How does a small binder get a grip on a helical surface that is crowded with carboxylates, edged with lysines and offers only a little nonpolar area? The target here is the small ribosomal subunit protein bS20, from Bacteria candidate phyla, and the binder is a nanobody. None of these binders has been made or assayed, so every structure and every effect on binding is a computed prediction.

Target sequence: MPIKDAGKKDVRQNERRQVRNLRKKRELHDLIQDFDNAIKDEKFAEAEQMLPTIQKKLDKASNSFLKRGRAQRKVSRLNKRLNTAKASA

Starting nanobody: EVQLVESGGGVVQPGGSLRLSCVASRIISSINSKAWYRQTPGNQRDWLATILRGGDLLYADSVKGRFTVSRDNAKNTVYLQMNSLRPEDTALYYCRDTNTDYWGQGTLVTVSS

The two are predicted to dock like this:
């Protein structure tokens, strides 16, 4: 059994994983952008309802491609951003 | 130039149902987040529901369990299914593309006995 055949399978599996992770990173980036836009437009009820969804996706990302400490800091910063914006409105 | 068109509004009895449609022009990406709002005379527009780019659904507490948002990307259309309608749901209903901040003209829903 040539080792090259096993290595080709591993390379393709790694490439598919990288594609999935890039898609999830883009989805998370877009969602956080939507959150920030909602705050800017003073759509606070909509922004508030986004937070559970963002937290869920950040938690899932911390199981794969994002360090858990970064995920928790991001959630904390988004909560603070919303609360500060609501108090200033 | 009209970029979003709402339809499906009308008169319905309490307890009834309506399905609203929001058709977006081809220049608006079908995967953009879309939101539904409503407005009564003398009041600001109230946010009701959003379908996010990833397909996740958000609802205001006032409509959870009664309203459902869905999307047909092939038709560039977002729907609002409204069930168990009440007189206080009477309003002008708007569709918004949250990425471009385009709004439709609104479609009137009247719930009366």
């Amino acid at each position: 059994m040539p080792i090259k055949d096993a290595g080709k399978k591993d390379v393709r599996q790694n490439e598919r994983r990288q594609v999935r992770n890039l898609r999830k990173k883009r989805e998370l980036h877009d969602l956080i952008q939507d959150f920030d836009n909602a705050i800017k437009d003073e759509k606070f009820a909509e922004a508030e309802q986004m937070l559970p969804t963002i937290q869920k996706k950040l938690d899932k990302a911390s199981n794969s491609f994002l360090k858990r400490g970064r995920a928790q800091r991001k959630v904390s910063r988004l909560n603070k951003r919303l609360n500060t914006a609501k108090a200033s409105a | 130039e009209v970029q979003l068109v709402e339809s499906g509004g009308g008169v319905v009895q309490p307890g009834g149902s309506l399905r609203l449609s929001c058709v977006a022009s081809r220049i608006i990406s079908s995967i953009n987040s879309k939101a539904w709002y409503r407005q009564t005379p003398g009041n600001q527009r109230d946010w009701l529901a959003t379908i996010l780019r990833g397909g996740d659904l958000l609802y205001a507490d006032s409509v959870k369990g009664r309203f459902t948002v869905s999307r047909d990307n092939a038709k560039n259309t977002v729907y609002l299914q409204m069930n168990s309608l009440r007189p206080e749901d009477t309003a002008l209903y708007y569709c918004r593309d949250t990425n471009t901040d385009y709004w439709g003209q609104g479609t009137l829903v009247t719930v009366s006995s």

Residues are numbered sequentially along each chain, not by an antibody scheme. At the start, the binder's S33 in CDR1 hydrogen bonds to the target's D34. CDR2 lies across the target's D30, L31, M50 and T53, and CDR3 faces its D41. The framework residues Y37 and W47 meet the target around E46. Each design makes replacements in the current lead, initially this nanobody, and is compared with it.

## Design 1: D56Q

The binder's D56, in CDR2, packs against the target's T53 and forms a salt bridge with K57, but also sits near the like-charged E27. With glutamine here, predicted affinity is much lower, and the complex cannot be modelled reliably. Losing the attraction to lysine probably costs more than is gained by easing the repulsion.

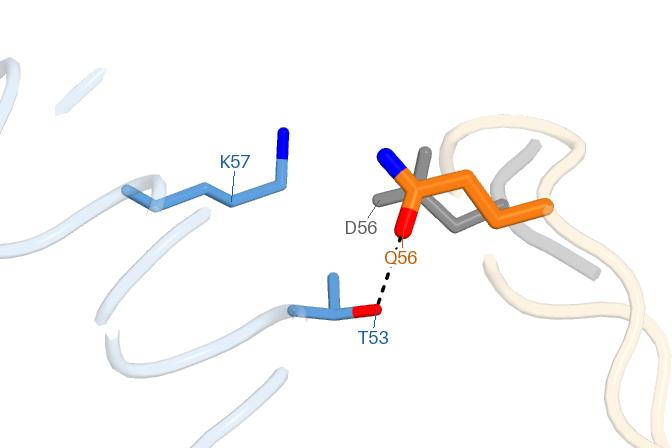
D56Q beside the target's T53 and K57, with the old side chain gray, the new one orange and target residues blue. Here and below, any dashes link polar atoms that lie close in one sampled model; some don't hold up in repeat predictions, and the text doesn't count them.

## Design 2: R53F

Also in CDR2, R53 rests on the target's D30 and pairs with D34. Predicted affinity is lower with phenylalanine, and no dependable binding geometry emerges. An uncharged aromatic ring is likely a poor partner for two aspartates.

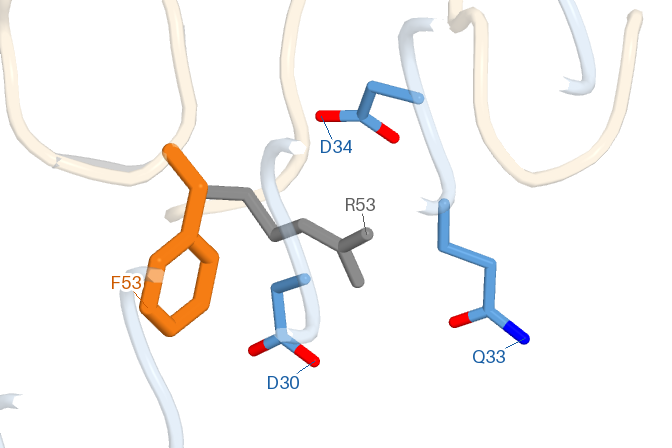
R53F overlaid on the earlier design's pose, near the target's D30, Q33 and D34.

## Design 3: D101N

In CDR3, D101 holds its negative charge close to the target's D41. The replacement gives higher predicted affinity, and this design becomes the lead. N101 packs against D41, while the binder's R96 takes over a contact with the target's K43 from Y37. Asparagine keeps the shape and polarity of aspartate, so relief of charge repulsion is the likely explanation.

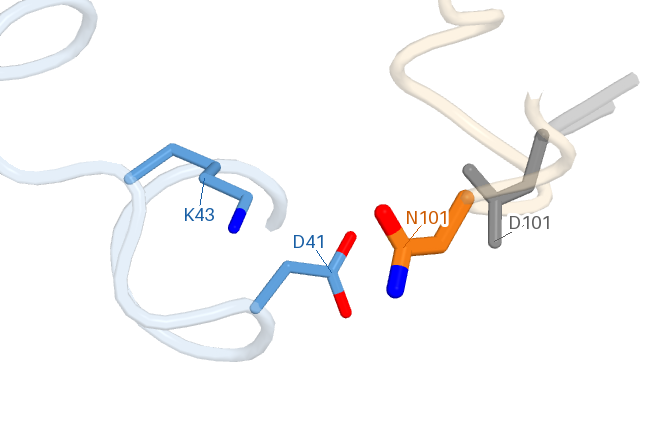
D101N with the target's D41 and K43.

## Design 4: L52G

L52, in CDR2, covers the target's nonpolar L31 and M50. Without its side chain, predicted affinity is lower. G52 only grazes the target's D34, which gains a hydrogen bond from the backbone of the binder's R53 but loses the one from S33. Leaving the hydrophobic patch uncovered probably accounts for the drop, perhaps along with a looser loop.

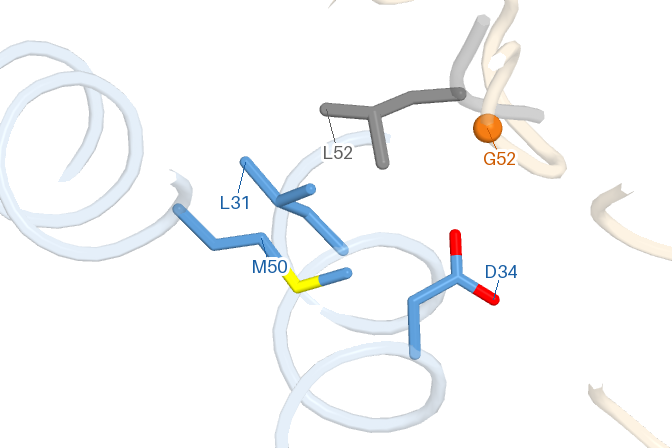
L52G with the target's L31, D34 and M50.

## Design 5: L58S

In the current lead, the CDR2 residue L58 lies against the target's M50. Serine brings higher predicted affinity and is carried forward with N101. S58 itself merely brushes the target's Q49, but other binder residues adjust: L52 reaches the target's T53, T98 packs on D34, and D56 switches its salt bridge from K57 to K56. The smaller side chain may let its neighbors settle more closely.

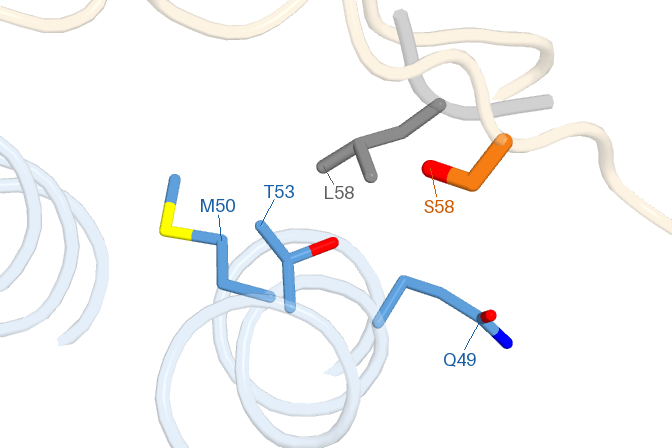
L58S with the target's Q49, M50 and T53.

## Design 6: N101I

The binder's N101 packs against the target's D41. Isoleucine leaves predicted affinity much lower, with no trustworthy model of the complex. Although neutral like asparagine, it is branched and cannot hydrogen bond through its side chain, which probably makes it a poor neighbor for a carboxylate.

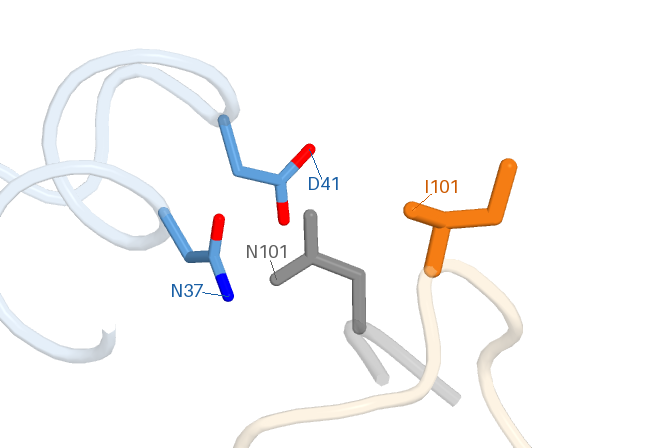
N101I overlaid on the earlier design's pose, near the target's N37 and D41.

## Design 7: D56Q and N99V

The binder's D56 now packs on and hydrogen bonds to the target's T53, and pairs with K56. N99, in CDR3, makes a backbone hydrogen bond to the target's N37. Together the replacements make predicted affinity much lower. Q56 keeps only the packing, and V99 has just glancing contact with the target's D34 and N37. The result echoes D56Q alone, so valine's share is unknown.

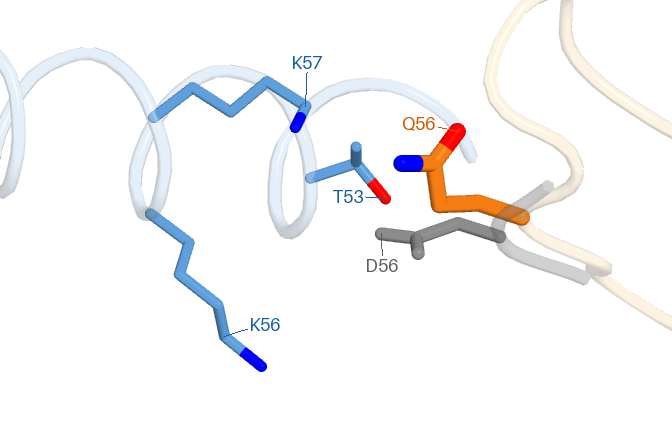
D56Q with the target's T53, K56 and K57.

## Design 8: T98R

T98, in CDR3, packs against the target's D34 and hydrogen bonds to E46. Predicted affinity is much lower with arginine. R98 does form a salt bridge with E46 and touches D34 and A38, but the binder's N101 loses the target's D41, and framework W103 loses K43. The long side chain seems to displace its neighbors, so a new salt bridge need not be a net gain.

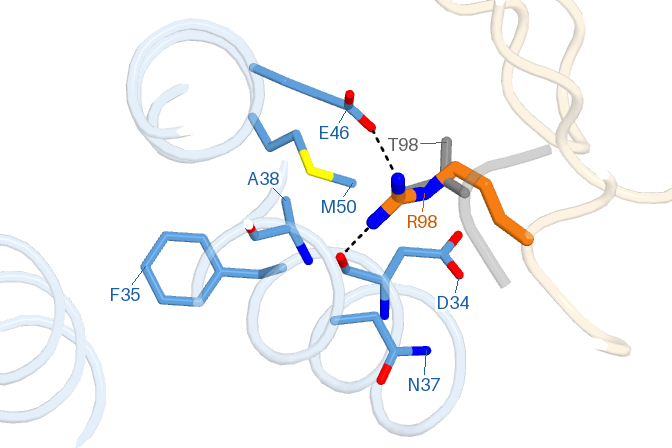
T98R among the target's D34, A38 and E46.

## Design 9: S33R

The binder's S33 hydrogen bonds to the target's D34. Arginine here also gives much lower predicted affinity, and the binder's placement becomes uncertain. Its charge complements aspartate, so the likelier problem is too little room for such a long side chain.

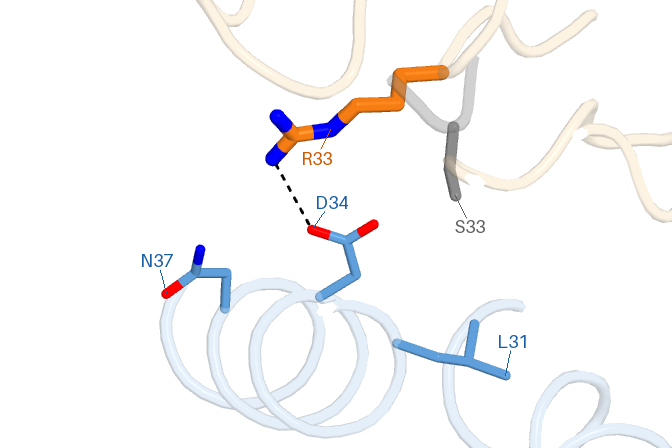
S33R with the target's L31, D34 and N37.

## Design 10: S33T and L52W

These replacements alter S33, the hydrogen-bond partner of the target's D34, and L52, which covers the target's L31, M50 and T53. Predicted affinity is much lower, and no reliable complex is found. Crowding by tryptophan, much the larger change, is plausible, but this design cannot separate the two effects.

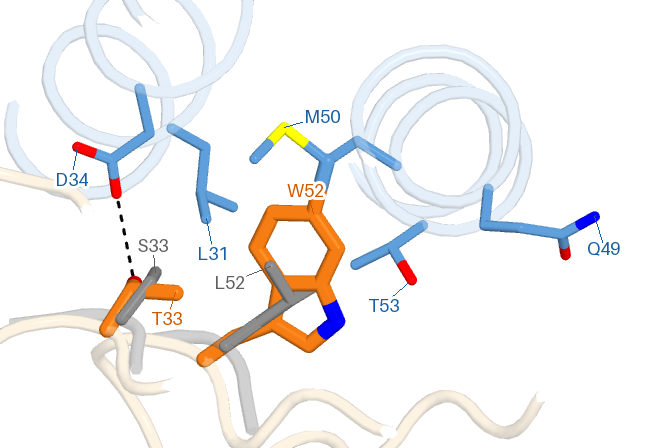
L52W and S33T near the target's L31, D34, M50 and T53.

## Design 11: T98F and N101D

In CDR3, T98 touches the target's D34 and E46, and N101 touches D41. The pair yields much lower predicted affinity and no well-defined binding mode. Both could contribute: phenylalanine puts a bulky ring between carboxylates, and aspartate restores the negative charge that faced D41 at the start.

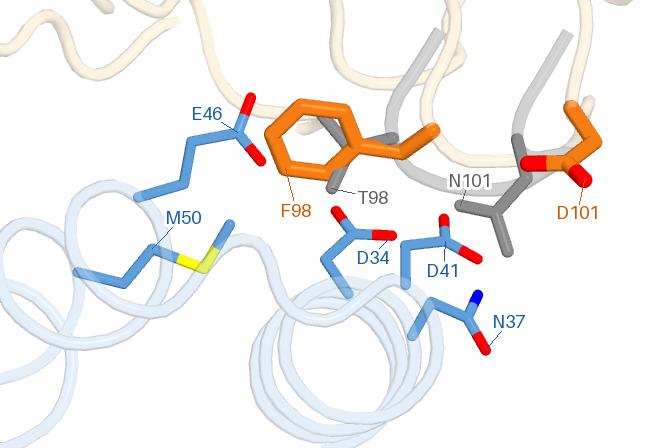
T98F and N101D near the target's D34, D41 and E46.

## Design 12: R53I and T98R

The binder's R53 packs on the target's D30 and D34 and forms a salt bridge with the latter, while T98 links D34 and E46. Replacing both makes predicted affinity much lower and leaves the docking unresolved. T98R causes a large drop by itself, so little can be concluded about isoleucine.

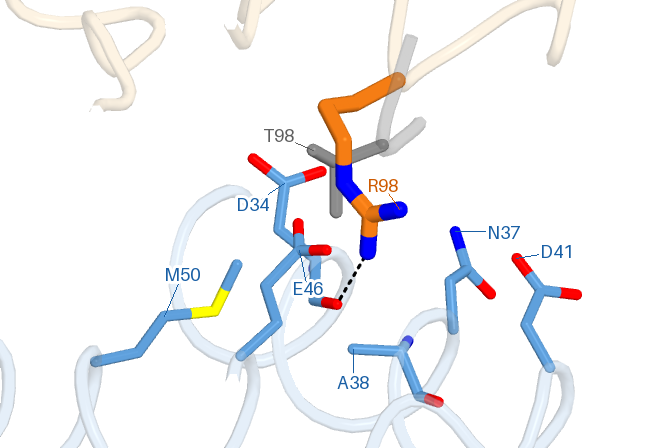
T98R with the target's D34, A38 and E46.

## Design 13: R53Y and T98K

The same binder positions change again: R53 beside the target's D30 and D34, and T98 beside D34 and E46. Once more predicted affinity is much lower, without a credible model of the complex. Lysine may crowd position 98 as arginine appears to, and tyrosine gives up a salt bridge, but neither is tried alone.

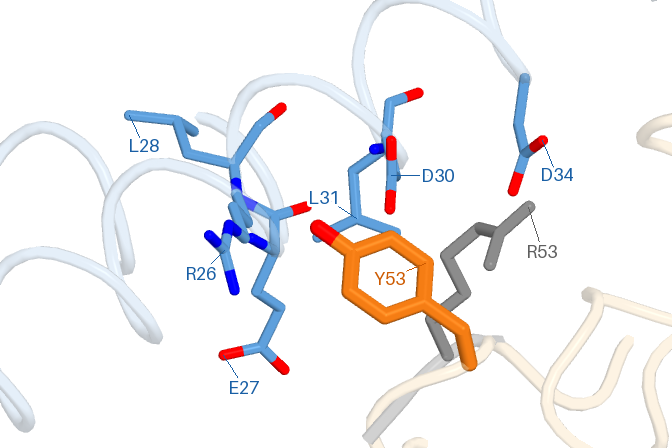
R53Y overlaid on the earlier design's pose, near the target's E27, D30, L31 and D34.

## Design 14: N99G

The binder's N99 reaches the target's N37 through a backbone hydrogen bond. With glycine, predicted affinity is essentially unchanged, and the lead keeps N99. The bond survives, and the backbone of the binder's T98 adds another to N37. The asparagine side chain seems dispensable, as one might expect when the main chain makes the contact.

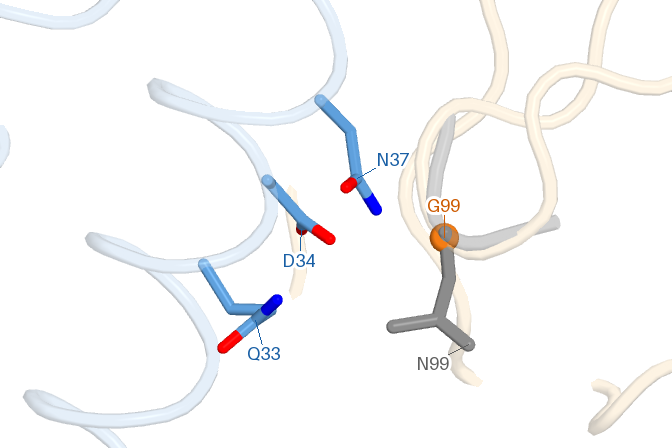
N99G with the target's Q33, D34 and N37.

## Design 15: S33T and D56E

The binder's S33 hydrogen bonds to the target's D34, and D56 engages the target's T53 and K56. Predicted affinity is higher, and both replacements join the lead. T33 keeps the bond to D34. E56 packs on T53 and pairs with K57, despite lying near the target's E27, while the binder's R53 moves its salt bridge from D34 to D30.

Both replacements preserve a functional group and add one carbon, which may refine the fit, but neither can be credited alone. Threonine's acceptability here also points toward tryptophan as the problem in design 10.

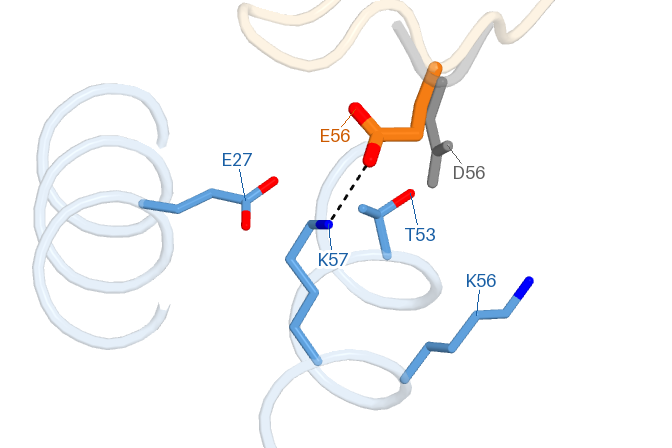
D56E with the target's E27, T53, K56 and K57.

## Design 16: R96I

R96, in CDR3, forms salt bridges with the target's D41 and E46 and packs against K43. Isoleucine gives lower predicted affinity. It retains only the K43 contact, and the binder's A35 and W103 lose their hold on the target's E46 and K43, respectively. New contacts from the binder's T50 and S58 to the target's Q49 apparently cannot make up for two lost salt bridges.

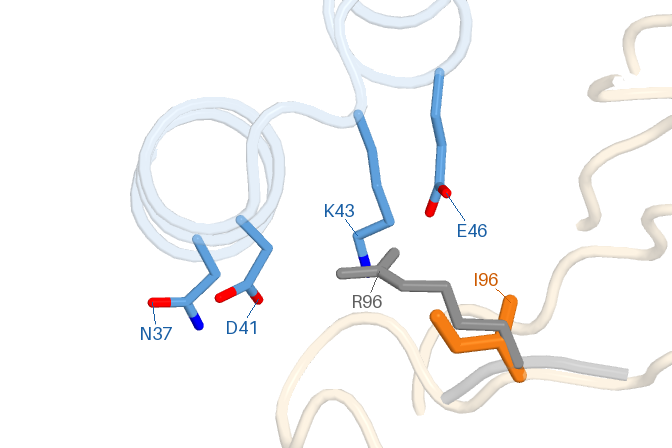
R96I with the target's D41, K43 and E46.

## Design 17: R96Q and T98S

The binder's R96 bridges the target's D41 and E46, while T98 hydrogen bonds to E46 and packs on D34. For this combination, predicted affinity is much lower. Q96 touches only the target's K43, and S98 keeps the hydrogen bond but loses the packing. The missing positive charge probably matters, as with R96I, and threonine's lost methyl group may add to the cost.

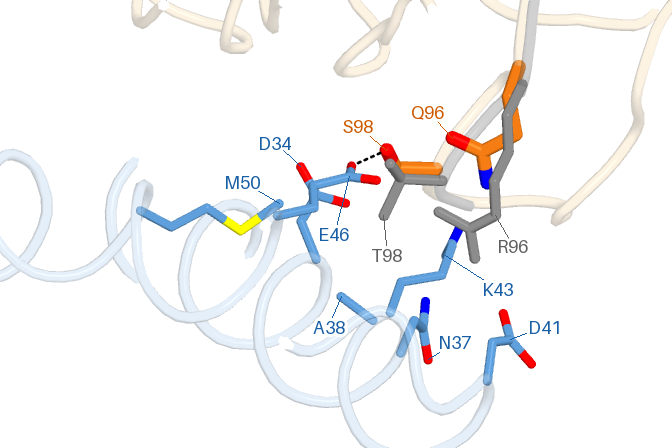
T98S and R96Q near the target's D34, D41, K43 and E46.

## Design 18: N101Y

The binder's N101 still rests against the target's D41. Tyrosine makes predicted affinity much lower, and the complex cannot be placed with confidence. Taken with the isoleucine and aspartate results, this suggests that the position suits a side chain that is small, polar and neutral.

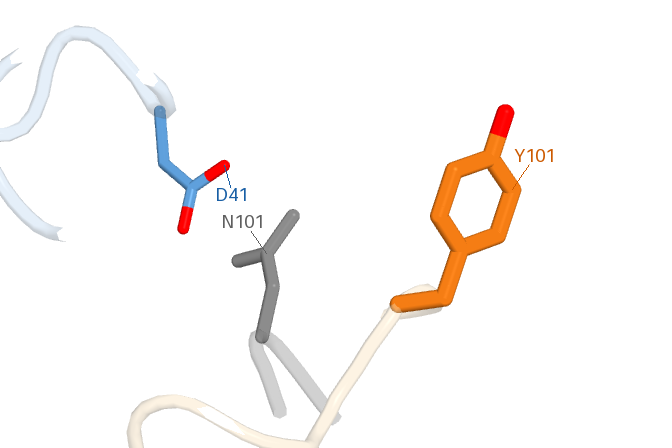
N101Y overlaid on the earlier design's pose, near the target's D41.

## What this target wants

The best design overall is design 15, which carries S33T, D56E, L58S and D101N. Its predicted affinity is much higher than that of the starting nanobody, and its interface is modelled with confidence.

Final nanobody: EVQLVESGGGVVQPGGSLRLSCVASRIISSINTKAWYRQTPGNQRDWLATILRGGELSYADSVKGRFTVSRDNAKNTVYLQMNSLRPEDTALYYCRDTNTNYWGQGTLVTVSS

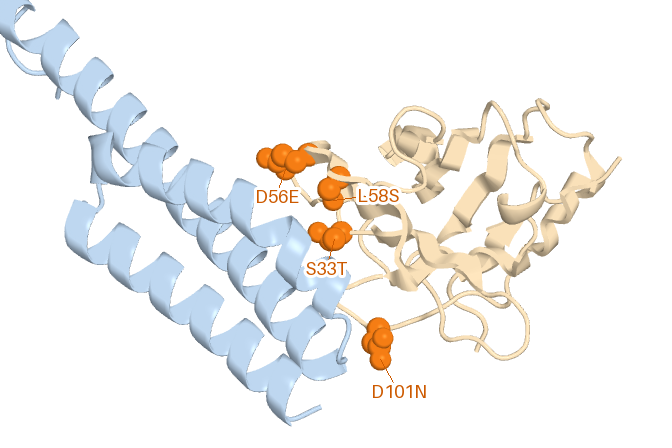
The final complex, with the target pale blue, the binder pale orange and side chains that differ from the start shown as orange spheres.

The predictions favor matching charge locally. On the binder, that means arginine at 96 for the target's D41 and E46, arginine at 53 for D30 or D34, and a carboxylate at 56 for K56 or K57. Next to the target's D41, they favor a neutral asparagine at binder position 101.

They also favor compact hydroxyl side chains among the target's acids, with serine or threonine at binder position 33 and threonine at 98. Leucine at 52 covers the target's L31 and M50, while serine does better than leucine at 58, and the side chain at 99 seems to matter little. The binder's framework Y37, W47 and W103 contact the target around K43 and E46, though their importance is not probed.

The changes to avoid, on these predictions, are removing the charges at binder positions 53, 56 and 96, stripping the side chain from 52, and placing an acid or a bulky hydrophobic residue at 101. Large side chains at 33 and 98 are also disfavored, even when their positive charge seems to suit this acidic surface.